# Fitting a nanobody to the helical face of a DUF86 protein

A binding site that mixes oily and charged side chains poses a double problem: a partner must cover the hydrocarbon without leaving nearby charges stripped of water and unpaired. The target here, a bacterial DUF86 domain-containing protein, presented such a surface to a nanobody. All structures and changes in binding were computed by a model, and none was measured.

Target sequence: MLDKERIQERLKTILRERSLLTDFVGISFEEFNNDKNIHEYYGTLHHLQIALQAVLDISQHITSQLLLGRYKKNREVFPLLAKKKIITKEISNKMEKAIGARNIFVHQYEDVDPKEIYNIIQNNLSDFDEFVSQIDKFLQRSS

Starting nanobody: DVQLQASGGGSVQAGGSLRLSCVASQNLDIINIMGWYRQVPGSQRERVALIVGHLVDFAGSVEGRFTISRDNAKNSIYLQMNNLKPEDSAVYYCRALDFKAYWGQGTQVTVSS

Folding the sequences together gives this model.
Amino acid sequence: MLDKERIQERLKTILRERSLLTDFVGISFEEFNNDKNIHEYYGTLHHLQIALQAVLDISQHITSQLLLGRYKKNREVFPLLAKKKIITKEISNKMEKAIGARNIFVHQYEDVDPKEIYNIIQNNLSDFDEFVSQIDKFLQRSS
Amino acid sequence: DVQLQASGGGSVQAGGSLRLSCVASQNLDIINIMGWYRQVPGSQRERVALIVGHLVDFAGSVEGRFTISRDNAKNSIYLQMNNLKPEDSAVYYCRALDFKAYWGQGTQVTVSS
């Protein structure tokens, strides 16, 4: 029913991409947004996009295989996981917000506000860690 | 706030083994995600392993040769490195990724052919 190997590979993807952002924690916004660092900036967008897509892929897979409910927008998958106590309501709310913002990363990257990316890097990387941890715990008790 | 210090490096012949220690300044329970990294002089640090809970993701170059173990009594996480190759020679670091970046001092591993 659940493809645990597929989920674990996606969890590893989240960890890898999120870890590459750690080098940007603690730098000033002025340094982050400096034109000399433009390639590094686009790199941070790329890492966030991949991590968020992996979060979504995992959540959609679990929701589909366990028949947790229907949804119209991608971000609505997280409340379904939270209702079944697969993730906490806190992480559900944070991921719903993050996936809502992802559409800008994918379709309108030139319109992305660098300050929003900076804020995610400084303050929200642990949300990925918590999501990974909660899904990992869920897989262990589902074995 | 939390510091991790890697130690236990040394010199070994190719095919040999070493076990590195990562000792935390505070209780390991508060560390949600940890990473092992290595660096050859003049190169960028490269990921060796990432750990969340019991999930471990090893870099492809070390997969199957390296493993992780934990000793809560000593507040330590160990990197067991088997079948070592000259390209594994580097300074090895560990850090807690859920805290601000601090690399500290690493531990040198030298593998001679």
């Amino acid at each position: 029913m659940l493809d645990k190997e597929r989920i674990q590979e996606r969890l590893k993807t989240i960890l890898r991409e999120r870890s590459l952002l750690t080098d940007f924690v603690g730098i000033s916004f002025e340094e982050f947004n400096n034109d000399k660092n433009i390639h590094e900036y686009y790199g941070t967008l790329h890492h966030l996009q991949i991590a968020l897509q992996a979060v979504l892929d995992i959540s959609q897979h679990i929701t589909s295989q366990l028949l947790l409910g229907r949804y119209k927008k991608n971000r609505e998958v997280f409340p379904l996981l939270a209702k079944k106590k697969i993730i906490t309501k806190e992480i559900s709310n944070k991921m719903e917000k993050a996936i809502g913002a992802r559409n800008i990363f994918v379709h309108q990257y030139e319109d992305v506000d660098p300050k929003e990316i900076y804020n995610i890097i400084q303050n929200n990387l642990s949300d990925f860690d918590e999501f990974v941890s909660q899904i990992d715990k869920f897989l262990q008790r589902s074995s | 706030d939390v510091q991790l210090q890697a130690s236990g490096g040394g010199s070994v012949q190719a095919g040999g083994s070493l076990r590195l220690s990562c000792v935390a300044s505070q209780n390991l329970d508060i560390i949600n995600i940890m990473g092992w990294y290595r660096q050859v002089p003049g190169s960028q640090r490269e990921r060796v392993a990432l750990i969340v809970g019991h999930l471990v993701d090893f870099a492809g170059s070390v997969e199957g040769r390296f493993t992780i173990s934990r000793d809560n009594a000593k507040n330590s996480i160990y990197l067991q490195m088997n079948n070592l190759k000259p390209e594994d020679s580097a300074v090895y670091y560990c850090r807690a990724l859920d805290f601000k970046a601090y690399w500290g001092q690493g531990t040198q591993v030298t593998v001679s052919s």

Numbering runs sequentially along each chain and follows no antibody scheme. Each variant was compared with the baseline, the best design up to that point.

## Lysine in place of Leu55

With lysine in place of Leu55, the nanobody ranked far worse. This CDR2 leucine had rested against the target's Leu11, Lys12 and Leu15. The variant had no reliable pose, but a positive charge would plausibly be unwelcome beside two leucines and another lysine.

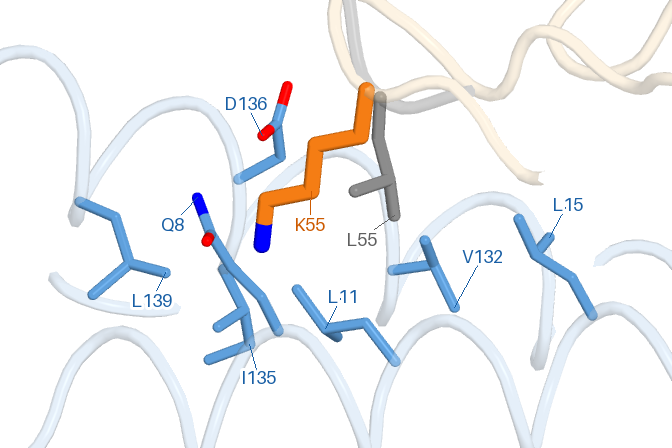
Lysine (orange) in place of Leu55 (gray), laid onto the earlier pose, with target residues including Leu11, Leu15 and Val132 in blue. These views use one predicted model apiece and draw its polar contacts as dashes; the description keeps to bonds found in a majority of the models.

## Tyrosine in place of Leu50

Tyrosine in place of Leu50 was predicted to destabilize the complex greatly. The leucine, also in CDR2, had touched the target's Leu15 and Ser19. A phenol ring may have been too bulky there, although the variant's geometry was uncertain.

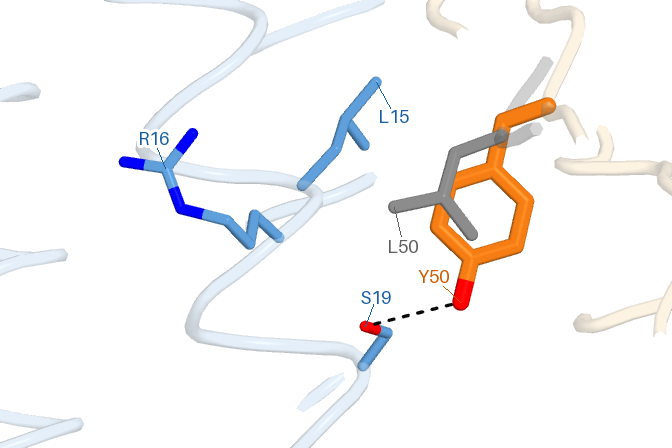
Tyrosine in place of Leu50, beside target Leu15, Arg16 and Ser19.

## Methionine in place of Leu50

The predicted effect of methionine in place of Leu50 was negative. Methionine still reached target Leu15 but missed Ser19. The binder's Arg95 and Leu97 gained contacts, yet its Val52 left target Val132 and Ser133, and Leu97 lost a backbone hydrogen bond to target Arg18. The unbranched chain seemed to shift how the whole nanobody sat.

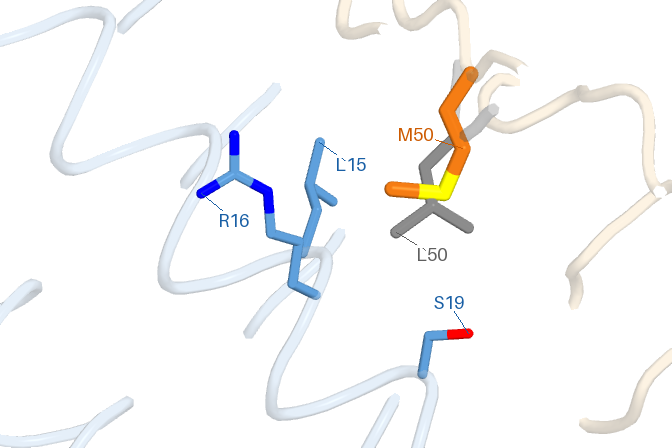
Methionine in place of Leu50, beside target Leu15, Arg16 and Ser19.

## Lysine in place of His54, histidine in place of Arg95

A variant with lysine in place of His54 and histidine in place of Arg95 was far inferior by the score. In CDR2, His54 had touched target Gln140; in CDR3, Arg95 had touched target Thr22 and formed a salt bridge with Asp23. A short, mostly neutral histidine would probably forfeit that bridge, but no dependable pose emerged, and neither replacement was tested alone.

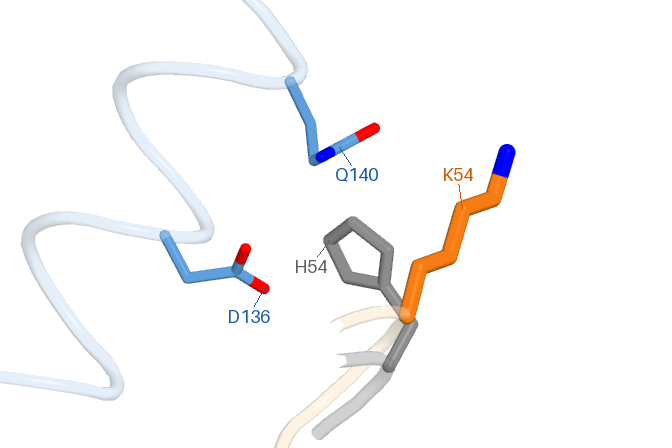
Lysine in place of His54, near target Asp136 and Gln140.

## Glutamate in place of Asn32, glutamine in place of Asp57

Together, glutamate in place of Asn32 and glutamine in place of Asp57 were predicted to diminish binding sharply. Asn32, in CDR1, had grazed the target's Asp129 and Glu130, while Asp57, in CDR2, had lain against target Lys12 and formed a salt bridge with Arg16. Repulsion between acids, loss of the ion pair, or both could have been responsible; the variant could not be placed reliably.

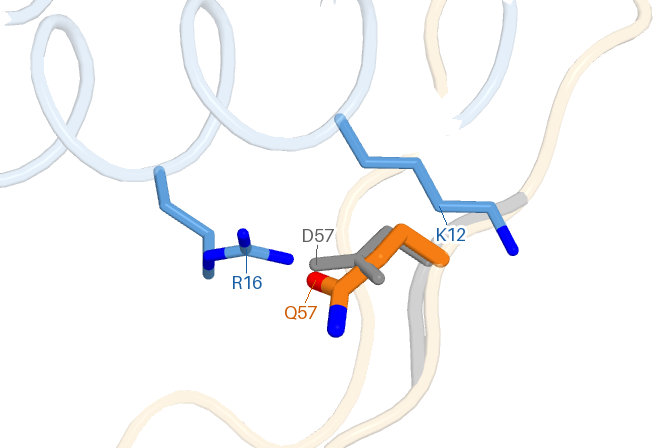
Glutamine in place of Asp57, laid onto the earlier pose beside target Lys12 and Arg16.

## Phenylalanine in place of Val56

Phenylalanine in place of Val56 ranked worse. This CDR2 valine had only brushed target Lys12, and the new pose was uncertain, so the contacts offered no explanation.

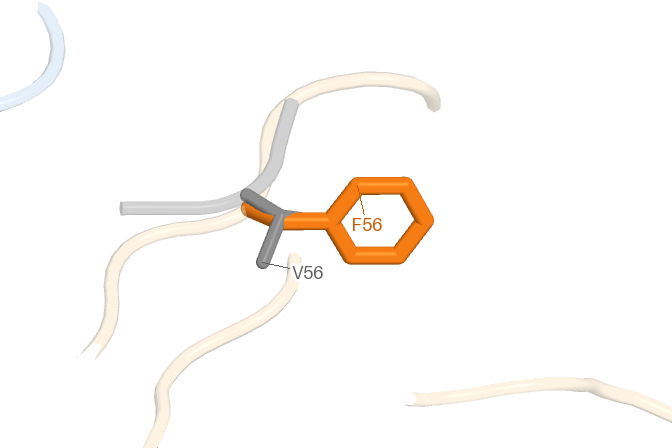
Phenylalanine in place of Val56, with no target residue near enough to draw.

## Serine in place of Asp57

Serine in place of Asp57 had a strongly negative predicted effect. No trustworthy pose resulted, but this lone replacement removed the carboxylate facing target Lys12 and Arg16, suggesting that the charge pairing mattered.

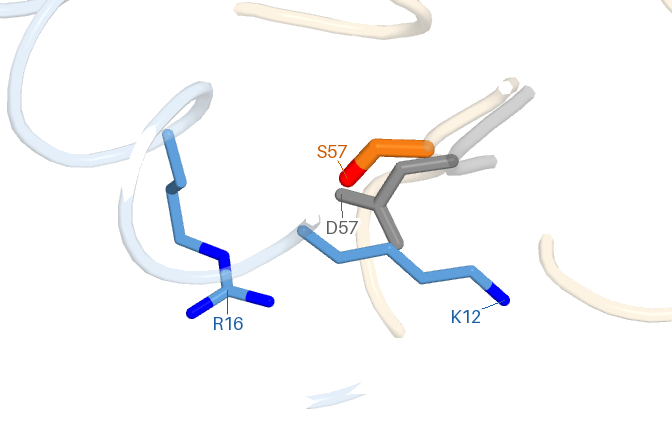
Serine in place of Asp57, near target Lys12 and Arg16.

## Tryptophan in place of Leu50, isoleucine in place of Leu97

With tryptophan in place of Leu50 and isoleucine in place of Leu97, the design ranked far worse. Leu97, in CDR3, had touched target Ser19 and made a backbone hydrogen bond to Arg18. The new arrangement was unresolved. Crowding of target Leu15 and Ser19 by tryptophan would echo the tyrosine result, though isoleucine may have contributed.

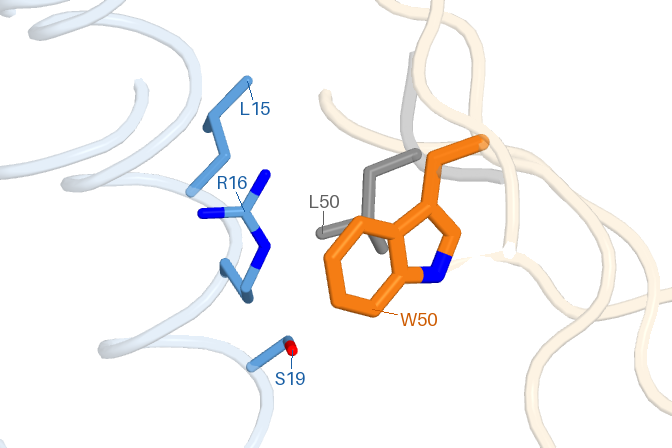
Tryptophan in place of Leu50, beside target Leu15, Arg16 and Ser19.

## Phenylalanine in place of Leu97, glutamine in place of Phe99

Phenylalanine in place of Leu97, combined with glutamine in place of Phe99, was predicted to stabilize the complex. The new ring covered target Ser19 and Thr22. Where Phe99 had made no lasting contact, Gln99 hydrogen-bonded to the target backbone at Ile121, Gln122, Asn124, Leu125 and Ser126 and lay against Gln122 and Asn123. An amide, being both donor and acceptor, suits exposed backbone.

The backbone hydrogen bond to target Arg18 passed from binder position 97 to Asp98, and the binder's Leu50 lost touch with target Ser19. Both CDR3 replacements entered the baseline, their separate shares unknown.

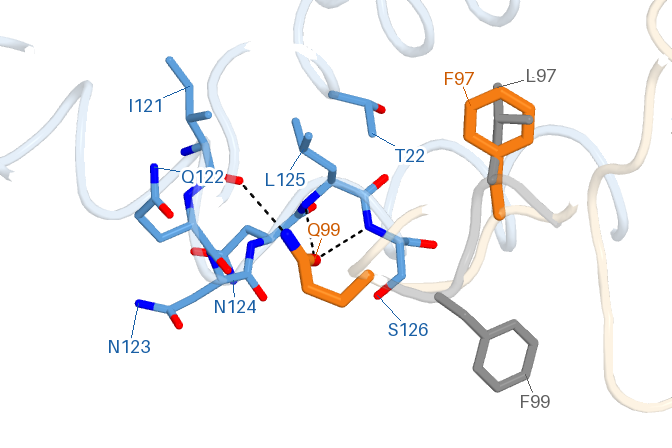
Glutamine in place of Phe99 and phenylalanine in place of Leu97, with the old binder laid onto the new pose near target Thr22 and Ile121 through Ser126.

## Histidine in place of Phe97, serine in place of Asp98

Histidine in place of Phe97 with serine in place of Asp98 was inferior by the score. Histidine hydrogen-bonded to target Arg18 and kept Ser19 but gave up Thr22, while serine preserved the backbone bond to Arg18. The added hydrogen bond apparently did not repay the loss of a nonpolar ring, an acid near the arginine, or both.

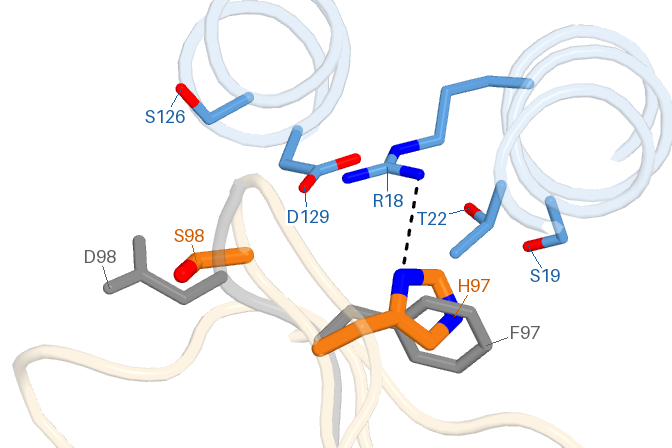
Histidine in place of Phe97 and serine in place of Asp98, near target Arg18, Ser19 and Thr22.

## Valine in place of Leu55, serine in place of Asp57

Valine in place of Leu55 and serine in place of Asp57 were jointly predicted to diminish binding. Valine exchanged the target's Gln8 and Leu15 for Val132 and Asp136, and the binder's His54 also reached Asp136. Serine lost the salt bridge to target Arg16, a likely cost given its earlier result, though valine's own effect remained unknown.

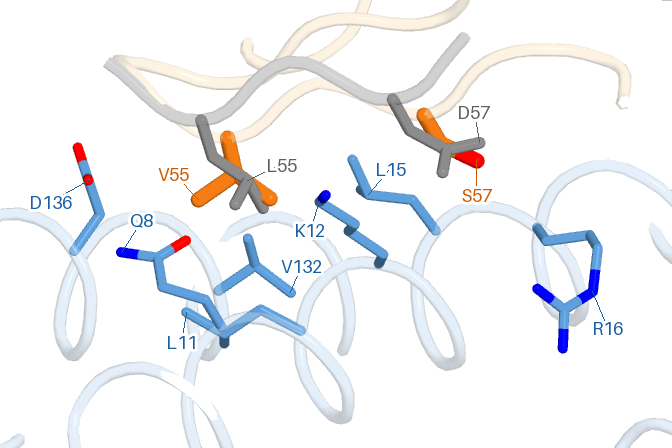
Valine in place of Leu55 and serine in place of Asp57, near target Leu11, Lys12, Arg16 and Val132.

## Histidine in place of Gly53

Histidine in place of Gly53 left the ranking essentially unchanged. The CDR2 glycine had scarcely reached target Asp136, whereas histidine lay against both Asp136 and Lys137. Covering these polar residues perhaps earned no more than it cost in displaced water, and glycine stayed.

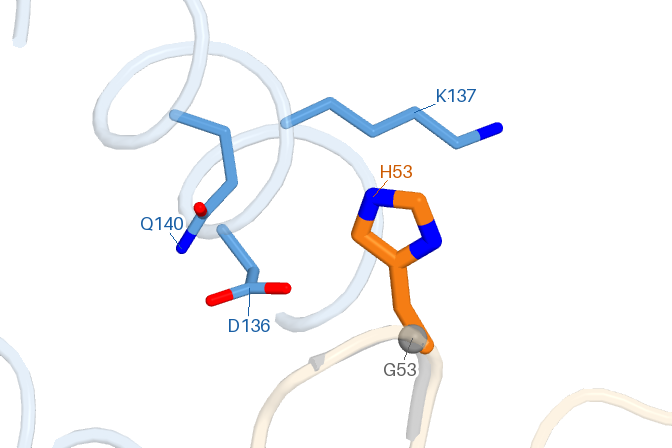
Histidine in place of Gly53, near target Asp136, Lys137 and Gln140.

## Tyrosine in place of Phe97

The predicted effect of tyrosine in place of Phe97 was strongly negative. The ring kept target Ser19 and Thr22 and added Arg18, so the contacts did not explain the loss. Possibly the hydroxyl was buried without a partner.

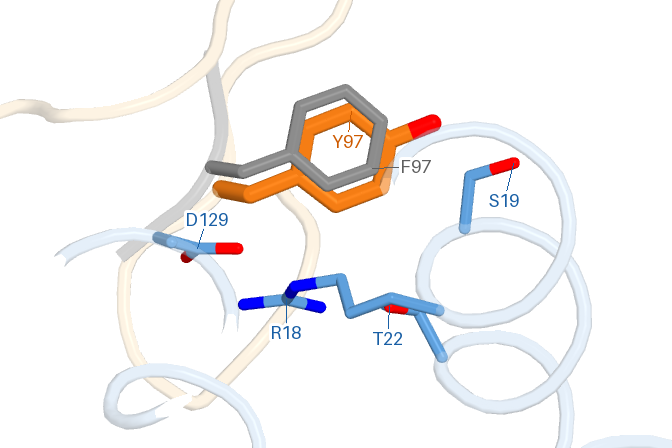
Tyrosine in place of Phe97, among target Arg18, Ser19, Thr22 and Asp129.

## Leucine in place of Phe97

Restoring leucine in place of Phe97 ranked worse. Both side chains touched target Ser19 and Thr22, but the broad ring presumably covered them more fully. Because the binder's Gln99 remained, this reversal showed that phenylalanine made its own contribution.

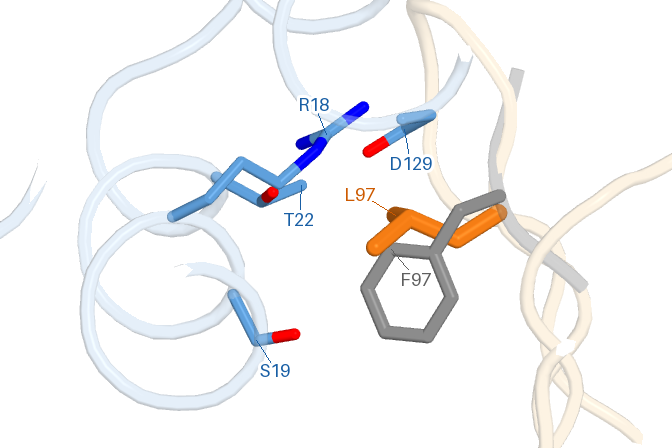
Leucine in place of Phe97, among target Arg18, Ser19, Thr22 and Asp129.

## Tryptophan in place of Asn32, glutamate in place of Asp57

Tryptophan in place of Asn32 with glutamate in place of Asp57 had a roughly neutral predicted effect. Neither side chain at position 32 held a steady contact. Glutamate still touched target Lys12 and kept the salt bridge to Arg16, suggesting that charge mattered more than length. The pair was not carried forward.

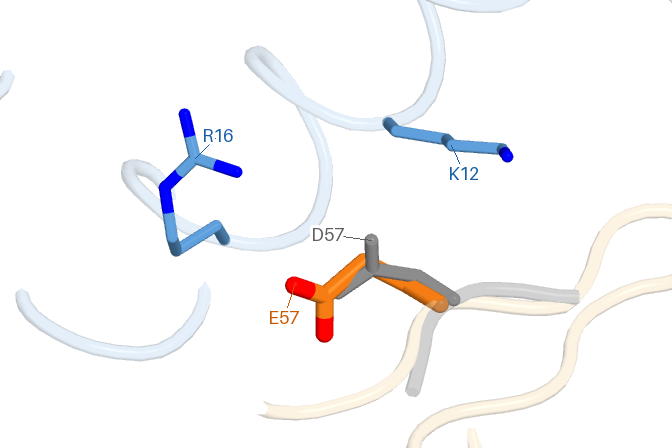
Glutamate in place of Asp57, facing target Lys12 and Arg16.

## Isoleucine in place of Leu55

Isoleucine in place of Leu55 was predicted to boost binding. It kept target Leu11 and Lys12, released Gln8 and Leu15, and reached Asp136, which the binder's His54 now touched too. Branching nearer the backbone probably fitted this spot better at equal size. The replacement joined the baseline.

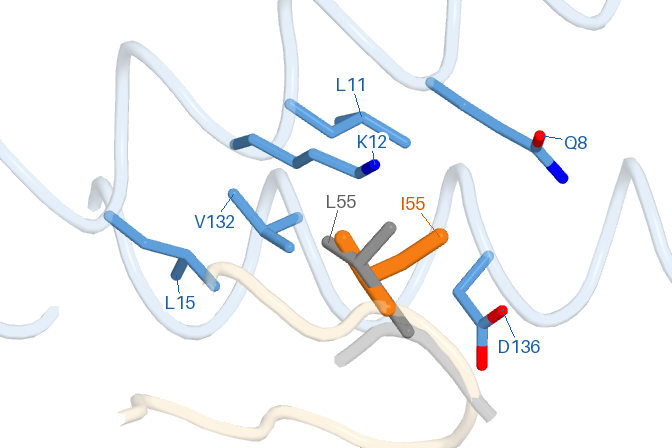
Isoleucine in place of Leu55, near target Leu11, Lys12, Leu15 and Asp136.

## Leucine in place of Ile33

Leucine in place of Ile33 was superior by the score. This CDR1 position retained target Leu15 and Asp129 and added Arg18. Moving the branch outward may have let it reach the arginine's hydrocarbon stem. It too was kept.

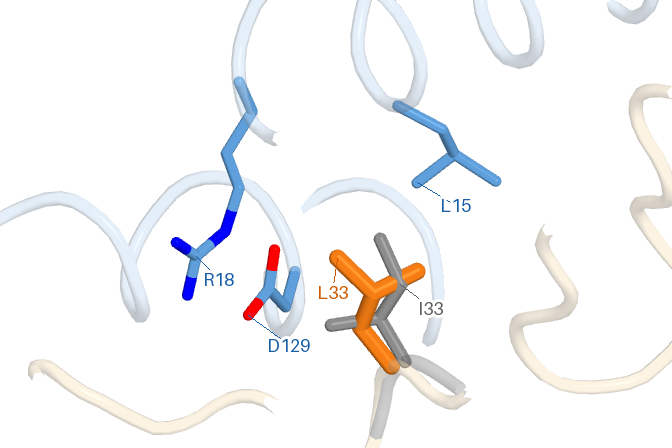
Leucine in place of Ile33, beside target Leu15, Arg18 and Asp129.

## The resulting design

The best design carried Leu33, Ile55, Phe97 and Gln99. It ranked far better than the starting nanobody, and its interface was predicted with confidence.

Final sequence: DVQLQASGGGSVQAGGSLRLSCVASQNLDIINLMGWYRQVPGSQRERVALIVGHIVDFAGSVEGRFTISRDNAKNSIYLQMNNLKPEDSAVYYCRAFDQKAYWGQGTQVTVSS

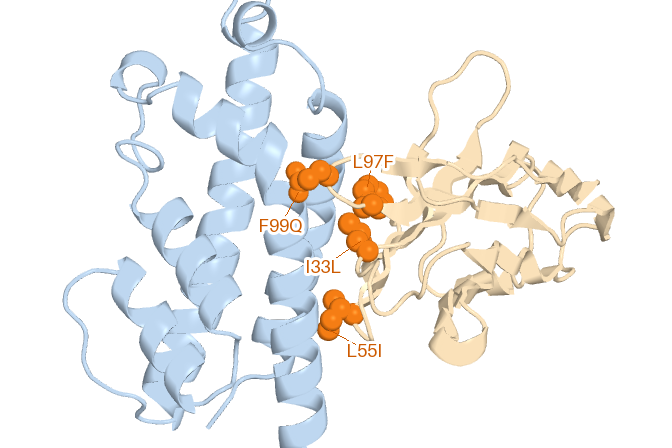
The whole final complex, with the target pale blue, the binder pale orange and the replaced side chains as orange spheres.

## What the target asked of a binder

The predictions favored a core of branched aliphatic side chains: binder Leu33, Leu50 and Val52 around target Leu15, and binder Ile55 against target Leu11 and Val132. Shape counted even between isomers. In CDR3 they favored Phe97 over target Arg18, Ser19 and Thr22, accompanied by Gln99, whose amide reached the target backbone but whose benefit was never isolated.

At the charged margins, they favored an acid at binder position 57 facing target Arg16. The best design also retained a salt bridge from Arg95 to target Asp23 and a backbone hydrogen bond from Asp98 to target Arg18. The predictions argued against lysine at binder position 55, methionine or aromatic bulk at 50, a neutral residue at 57, and a polar ring at 97.